# Fitting a minibinder to a formaldehyde-activating protein

A helix-borne phenylalanine, with a proline next to it, marks a largely hydrophobic site on the target, a bacterial glutathione-dependent formaldehyde-activating protein. The binder is a helical miniprotein of 93 residues. All structures and binding effects here come from computer modelling rather than measurement.

Target: MQAGDEDHGSCRCGQVTLKVKGRPLMTMACHCKGCQRMTASAFSLGALFSQDCVEIAGLEPVIGGMHGELRHHFCPHCLSWIFTRAELFGPLINIRATMLDSTAEFAPFMETCVSEKLPWVTLPARHSYAQFPPMEDFPKLMGEFAQTSG

Starting binder: GKEKKKRKRRIFIAAIIVVMLMLAMSDLSAEEALELFGDEENREKFLKIFRESAKEFGLSDDEIKEGEEEIKKYMDYFIRKLERMAERERRRR

In silico complex, binder last:
Amino acid sequence: MQAGDEDHGSCRCGQVTLKVKGRPLMTMACHCKGCQRMTASAFSLGALFSQDCVEIAGLEPVIGGMHGELRHHFCPHCLSWIFTRAELFGPLINIRATMLDSTAEFAPFMETCVSEKLPWVTLPARHSYAQFPPMEDFPKLMGEFAQTSG
Amino acid sequence: GKEKKKRKRRIFIAAIIVVMLMLAMSDLSAEEALELFGDEENREKFLKIFRESAKEFGLSDDEIKEGEEEIKKYMDYFIRKLERMAERERRRR
């Protein structure tokens, strides 16, 4: 298997498994308080994929964290946060990058909610936002991300 | 090549979808989001952002036209979902 063609992953206990094809559309770190609490850490690390590039197998994930429009999915056994979907995301799925075996390849390209960031955290993100990027910046950010990894 | 240009178009379509979702999921109710995204002027603003960004990143006029058709289909889907959500919110009252 060549790097970048397929990557595999799992929750902490291994009972929910992942397979992703190709490169993500974006990698993001979110520093909001919600992400801090859900990860019991300083931030969440996400890798945005098209759903048709992602396979989820094993135990059926359960919805947790918050019960709103964002549907955060967890392993029902070990409670690892695995991915987030929303009805309004359509074909997109936000994978928790640390569930993937090649996590080192998913350094955050951008970071959001920096106004809530723990002061002793520094990430190698190319773009940092107090909350979220302005609407007009997203196409440029996605395009720039696509070019940095070839 | 043809595959790289198709990937660029998908990237820009995905970016527009993400922007729409972030705005809809902010502090807006489903009804408020429906007013924002159901307005033809706002929908044209999203298409304009796509066209301008796509040209900057080297998509051809044909690729832009195809991308616009995909975005319009997604906007229709998005509006229908917001309508259902707003209806559910009204029924709970």
């Amino acid at each position: 298997m060549q790097a970048g063609d397929e990557d595999h992953g799992s929750c902490r206990c291994g009972q929910v498994t992942l397979k992703v094809k190709g490169r993500p559309l974006m990698t993001m770190a979110c520093h909001c308080k919600g992400c801090q609490r859900m990860t019991a850490s300083a931030f969440s690390l996400g890798a945005l994929f098209s759903q048709d590039c992602v396979e989820i197998a094993g135990l059926e994930p359960v919805i947790g964290g918050m019960h709103g429009e964002l549907r955060h999915h967890f392993c029902p056994h070990c409670l690892s946060w695995i991915f987030t979907r929303a009805e309004l995301f359509g074909p997109l799925i936000n994978i928790r990058a640390t569930m993937l075996d090649s996590t080192a390849e998913f350094a955050p390209f951008m970071e959001t909610c920096v106004s809530e960031k723990l002061p002793w955290v520094t990430l190698p993100a190319r773009h940092s936002y107090a909350q979220f990027p302005p609407m007009e910046d997203f196409p440029k950010l996605m395009g720039e991300f696509a070019q940095t990894s070839g | 090549g043809k595959e790289k240009k198709k990937r660029k178009r998908r990237i820009f379509i995905a970016a527009i979808i993400v922007v729409m979702l972030m705005l809809a999921m902010s502090d807006l109710s489903a009804e408020e989001a429906l007013e924002l995204f159901g307005d033809e002027e706002n929908r044209e603003k999203f298409l304009k952002i796509f066209r301008e960004s796509a040209k900057e990143f080297g998509l051809s006029d044909d690729e832009i036209k195809e991308g616009e058709e995909e975005i319009k289909k997604y906007m229709d889907y998005f509006i229908r979902k917001l309508e259902r959500m707003a209806e559910r919110e009204r029924r709970r009252r």

Each step makes replacements in the binder and compares the result with the template, the best design so far.

## Step 1

Q: Binder M22 rests on target F132 and F138, and binder F78 on target L88. What follows from M to F at position 22 and F to V at position 78?

A: The variant is expected to be a weaker binder. It cannot be placed reliably, and the two effects cannot be separated.

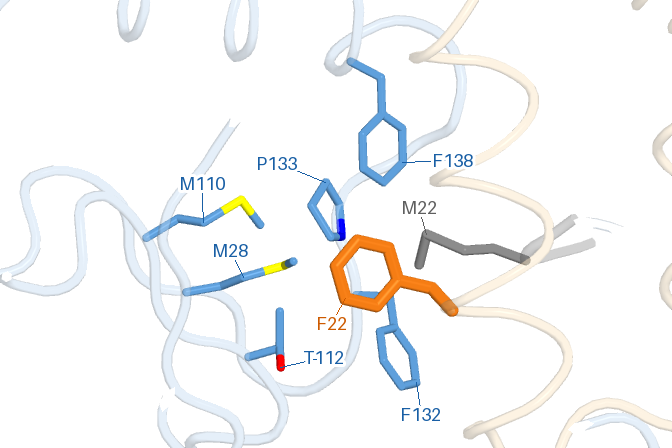
M to F at position 22 near target F132 and F138, with the old side chain gray, the new one orange and target residues blue. Only one of the repeated predictions is pictured each time, with dashes for its possible hydrogen bonds; some don't hold up in repeat predictions, and the text doesn't count them.

## Step 2

Q: Binder F12 covers target P139, while binder A24 grazes target L88. How do F to H at position 12 and A to V at position 24 fare?

A: A weaker binder is expected, with no dependable pose. Polar histidine may suit the proline less well, though the valine could also be responsible.

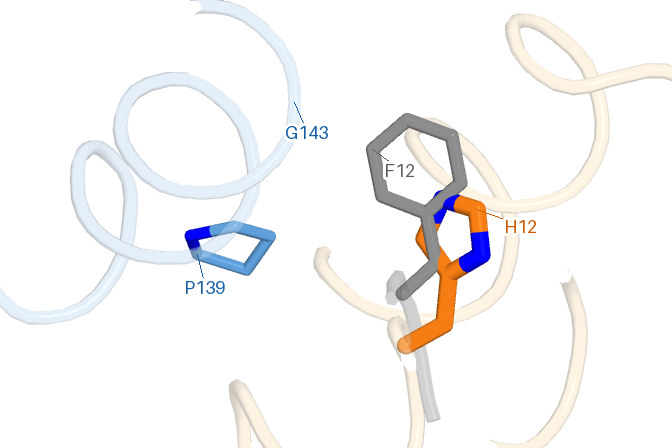
F to H at position 12, near target P139 and G143.

## Step 3

Q: Binder Y74 and Y77 hydrogen-bond to the backbones of target L88 and E87, respectively. What about Y to D at position 74 and Y to T at position 77?

A: Expect a weaker binder. Its placement is uncertain, but both shorter side chains probably fall short of that backbone.

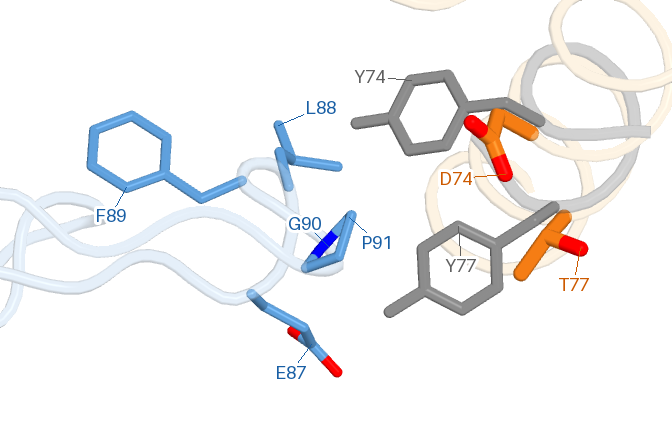
Y to D at position 74 and Y to T at position 77, laid onto the template's pose near target E87 and L88.

## Step 4

Q: Binder I11 touches target M142, binder L21 meets target L88 and F89, and binder R84 has no lasting contact. What comes of I to V at position 11, L to G at position 21 and R to K at position 84?

A: This design is expected to be a much stronger binder and becomes the template. V11 touches target M142 and A146, G21 only brushes the surface, and K84 stays unengaged. Binder M22 gains target F89 and M135, and binder M25 gains target A86, while some contacts elsewhere lapse. Less bulk may let the first helix settle better, though no replacement is isolated.

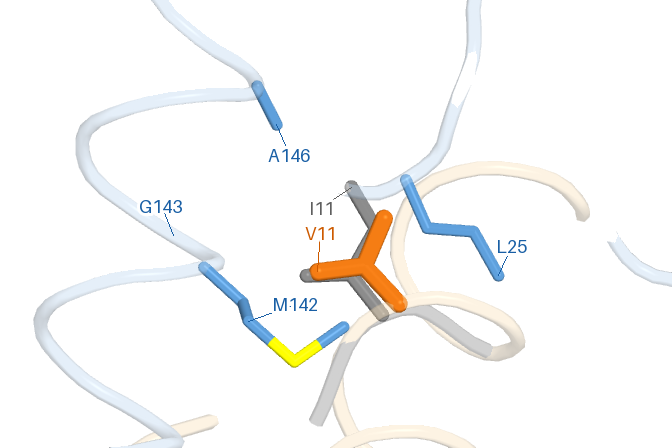
I to V at position 11, near target M142 and A146.

## Step 5

Q: Binder R7 skims target A3, binder A15 meets target P139 and M142, and binder F57 lies across target K140, G143 and Q147. What do R to K at position 7, A to G at position 15 and F to N at position 57 do?

A: Together they give what should be a much weaker binder. K7 and G15 make only glancing contact, and N57 holds nothing steadily. Losing the ring's broad coverage is a plausible, unproven cause.

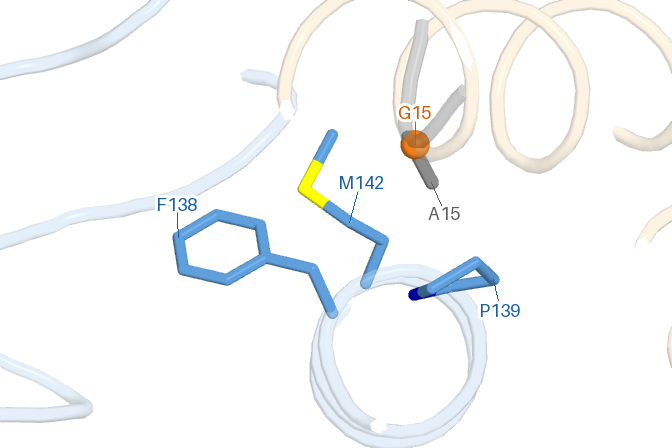
A to G at position 15, near target F138, P139 and M142.

## Step 6

Q: Binder F12 and I49 share target P139, F12 also meets target G143, and binder F57 spans target K140 to Q147. How do F to W at position 12, I to M at position 49 and F to N at position 57 fare?

A: The prediction is a far weaker binder, without a trustworthy pose. N57 recurs, which raises suspicion but does not settle the cause.

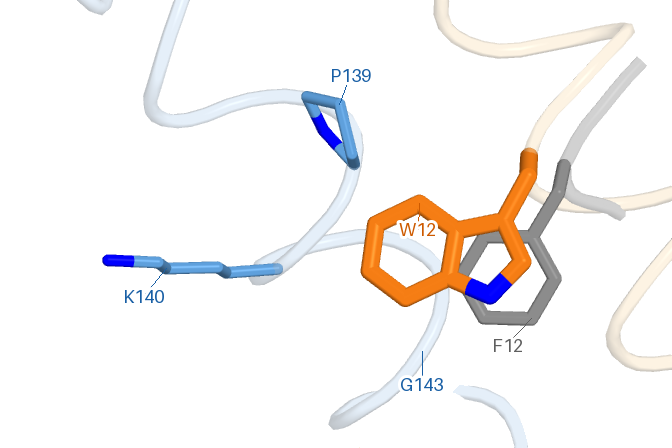
F to W at position 12, near target P139, K140 and G143.

## Step 7

Q: Binder M22 now reaches target F89, F132, M135 and F138. What does M to F at position 22 do alone?

A: It is expected to make a weaker binder. F22 keeps target M135 and F138 but loses F89 and F132. Flexible methionine probably fits between these rings better than a rigid ring can.

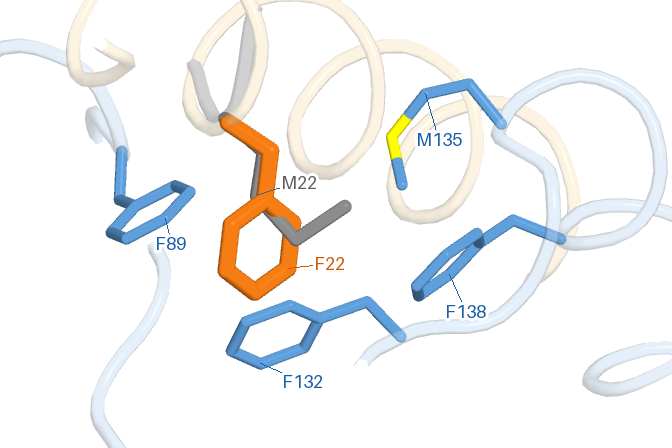
M to F at position 22, near target F89, F132, M135 and F138.

## Step 8

Q: Binder G21 brushes target L88 and F89, binder M22 sits among the target's phenylalanines, and binder L23 touches target M135. What follows from G to K at position 21, M to L at position 22 and L to F at position 23?

A: A much weaker binder is predicted, and no convincing pose emerges. Lysine may bring charge and bulk too near hydrophobic groups, but the other replacements could contribute.

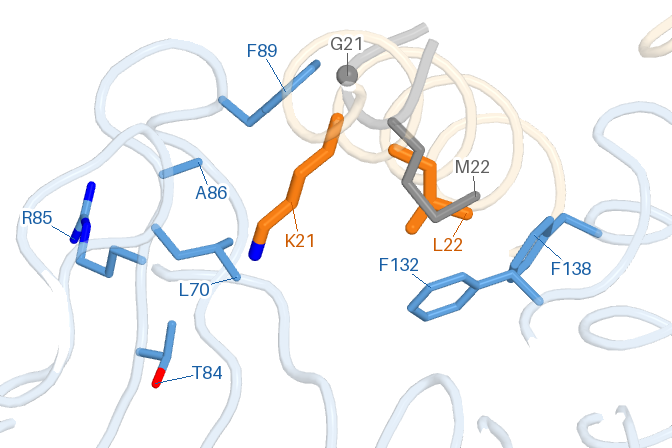
G to K at position 21 and M to L at position 22, near target F89, F132 and F138.

## Step 9

Q: Binder M25 nestles among target E69, L70, A86, L88 and F89. What about M to W at position 25?

A: The variant is expected to be a far weaker binder. W25 keeps the same partners, but binder M22 loses target F89. The bulky indole may disturb neighbouring packing.

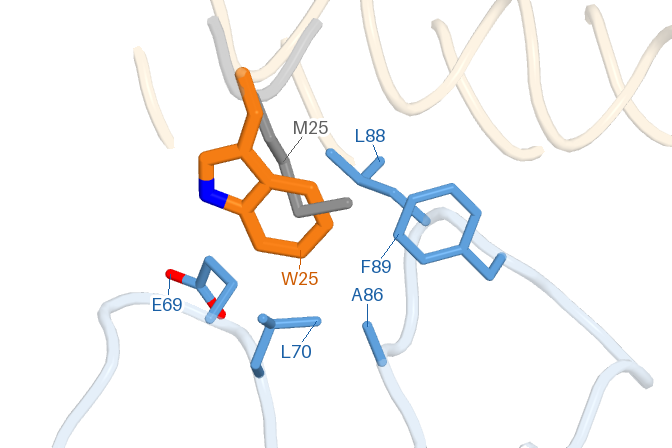
M to W at position 25, near target L70, L88 and F89.

## Step 10

Q: Binder V18 touches target F138, and binder V19 touches target M135 and F138. What comes of V to M at position 18 and V to A at position 19?

A: The pair is expected to give a stronger binder and enters the template. M18 reaches target L48, F89, L92 and F138, while A19 retains M135. Methionine seems to fill hydrophobic space beyond valine's reach, though alanine's share is unknown.

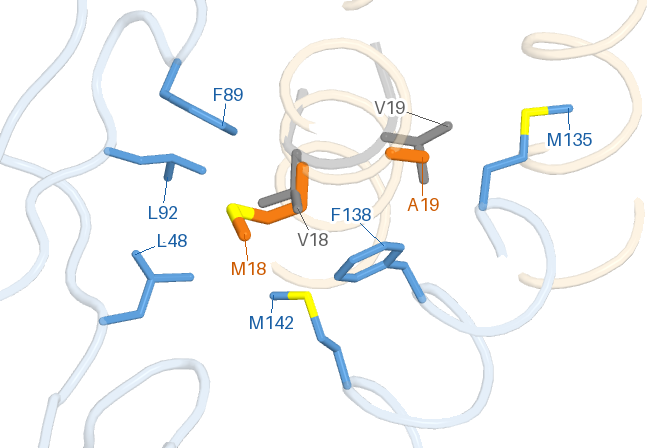
V to M at position 18 and V to A at position 19, near target L48, F89, M135 and F138.

## Step 11

Q: Binder A15 presses against target F138, P139 and M142. What does A to G at position 15 do alone?

A: A stronger binder is expected, so the template takes G15. Glycine only grazes those residues, but binder I16, L23 and F57 gain target P139, M135 and K140, respectively. Removing the methyl may let the helices approach more closely. This suggests that step 5 suffered from its other replacements.

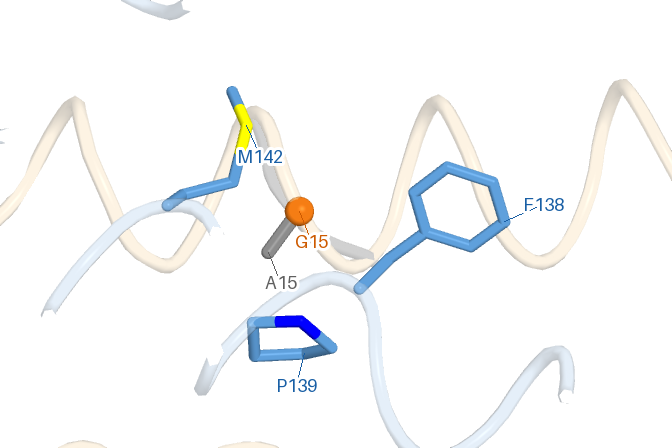
A to G at position 15, near target F138, P139 and M142.

## Step 12

Q: Binder I17 lies on target F89, P91 and L92, and binder S53 on target P139. How do I to R at position 17 and S to T at position 53 fare?

A: Expect a much weaker binder. R17 keeps only target P91, while T53 adds target K140. Despite gains elsewhere, binder M18 loses target L92 and binder M22 loses target F89, suggesting a disturbed hydrophobic core.

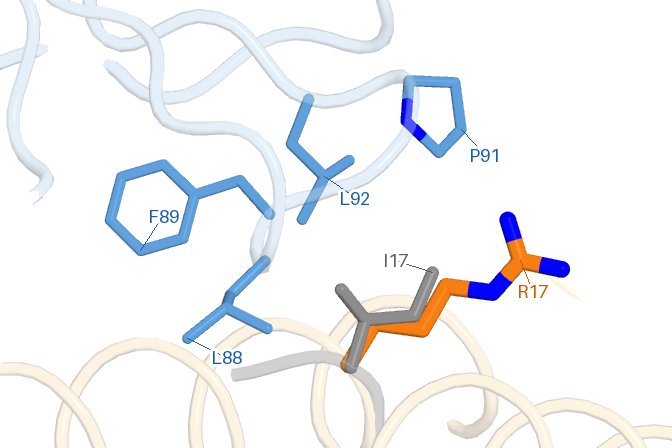
I to R at position 17, near target F89, P91 and L92.

## Step 13

Q: With binder I17 again on target F89, P91 and L92, what does I to R at position 17 do alone?

A: This too should be a far weaker binder. Its position is unresolved, but arginine alone suffices for the loss, probably because its charge suits this nonpolar patch poorly.

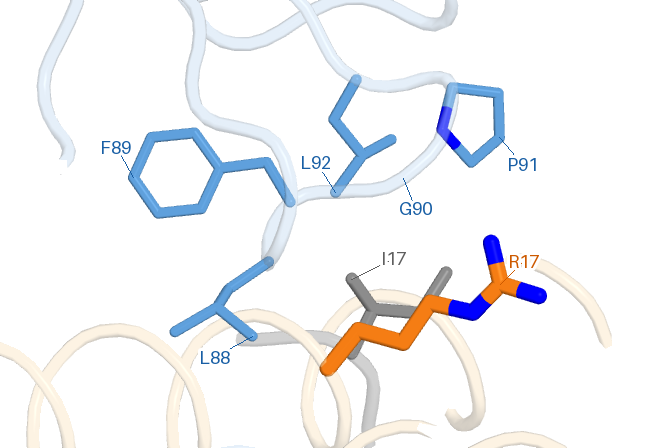
I to R at position 17, near target F89, G90, P91 and L92.

## Step 14

Q: Binder V11 meets target M142 and A146, and binder M25 spans target E69, L70, A86, L88 and F89. What follows from V to W at position 11 and M to V at position 25?

A: The result is predicted to be a much weaker binder. W11 adds target L25, but binder V25 keeps only target E69, and binder R88 loses its salt bridge to that glutamate. Valine looks too short here, although tryptophan may also crowd its site.

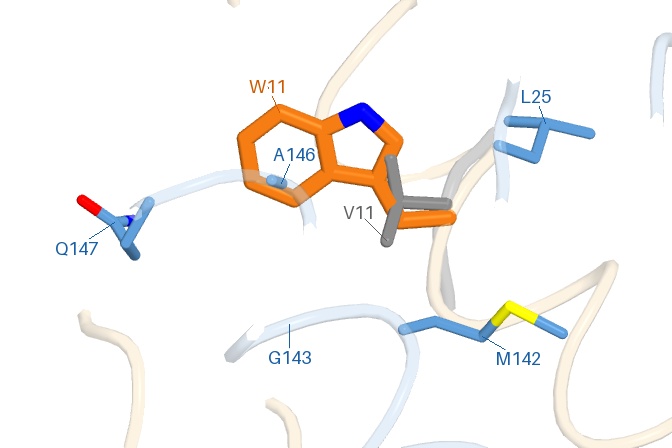
V to W at position 11, near target L25, M142 and A146.

## Step 15

Q: Binder F12 covers target P139 and G143, binder Y74 hydrogen-bonds to target L88's backbone, and binder F78 leans on that leucine. What about F to Y at position 12, Y to F at position 74 and F to I at position 78?

A: A far weaker binder is expected. Y12 keeps only target P139, I78 still meets target L88, and F74 lacks the hydroxyl for the hydrogen bond. Binder S53 and F57 also lose contacts. The missing bond may matter, but is not isolated.

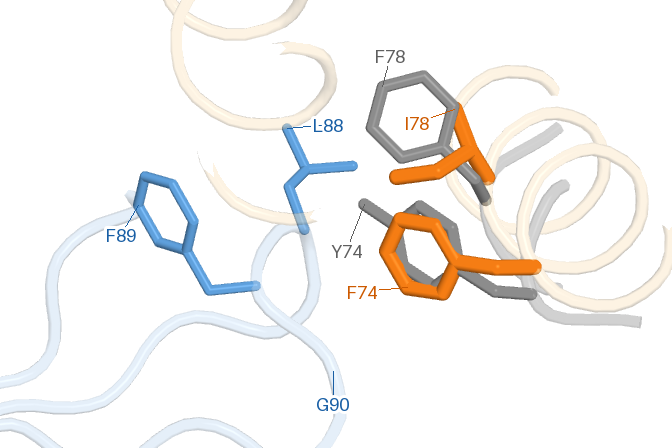
Y to F at position 74 and F to I at position 78, near target L88, F89 and G90.

## Step 16

Q: Binder V11 touches target M142 and A146, binder D76 has no regular partner, and binder F78 meets target L88. What comes of V to I at position 11, D to P at position 76 and F to V at position 78?

A: The design should be a much weaker binder, and its pose is unreliable. Proline could distort the fourth helix, though the other replacements may add to the loss.

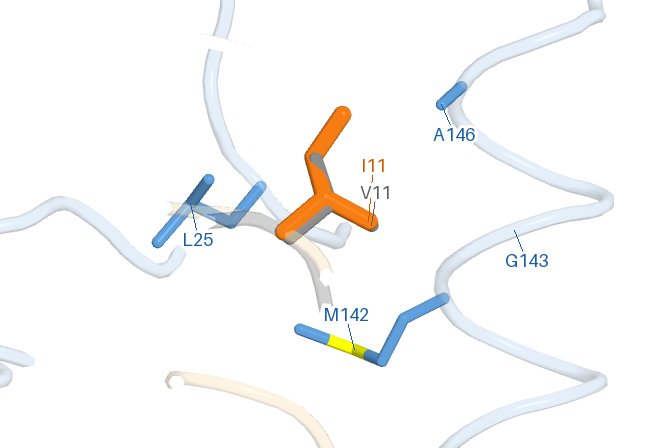
V to I at position 11, near target M142 and A146.

## Step 17

Q: Binder A14 sits against target L92. How does A to I at position 14 fare?

A: It is expected to yield a weaker binder. I14 adds target L25 and M142, but binder R10 loses its salt bridge to target D52, and binder I17 and L23 lose target P91 and M135, respectively. The added bulk may wedge the helix away.

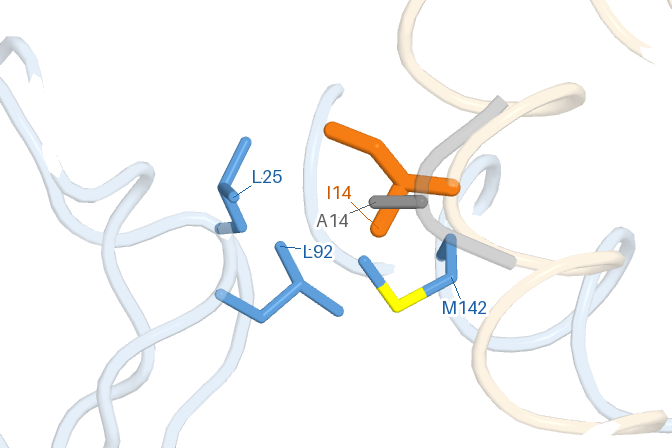
A to I at position 14, near target L25, L92 and M142.

## What this target wants

The best design is the template from step 11, carrying V11, G15, M18, A19, G21 and K84. It is expected to be a much stronger binder than the start, and its interface is modelled with confidence.

Final binder: GKEKKKRKRRVFIAGIIMAMGMLAMSDLSAEEALELFGDEENREKFLKIFRESAKEFGLSDDEIKEGEEEIKKYMDYFIRKLEKMAERERRRR

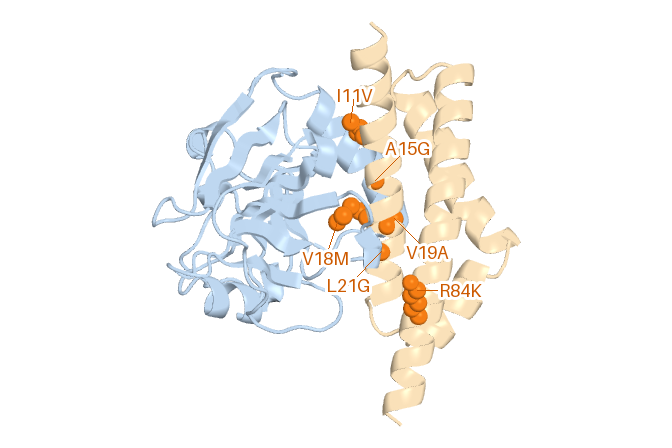
The final complex, with the target pale blue, the binder pale orange and side chains that differ from the start as orange spheres.

The predictions favor a first helix that mixes long, flexible hydrophobic side chains with very small ones. Binder M18 and M22 reach target F89 and F138, binder M25 covers target L70 and L88, and binder I17 supplies a nonpolar partner for target P91 and L92. Small residues suit positions 14 and 15. The modest side chains at 11, 19 and 21 also fit this pattern, though they arrive only in combinations.

Around this core, the favored design keeps binder F12 and F57 against the target's P139 to Q147 helix, binder F78 on target L88, and binder Y74 and Y77 hydrogen-bonded to the target backbone. Salt bridges link binder R10, K81 and R88 to target D52, E87 and E69, respectively. The individual worth of these outer contacts remains untested.

The predictions most clearly disfavor arginine at binder position 17, phenylalanine at 22, tryptophan at 25 and isoleucine at 14. Extra bulk appears unhelpful wherever it costs neighbouring residues their fit.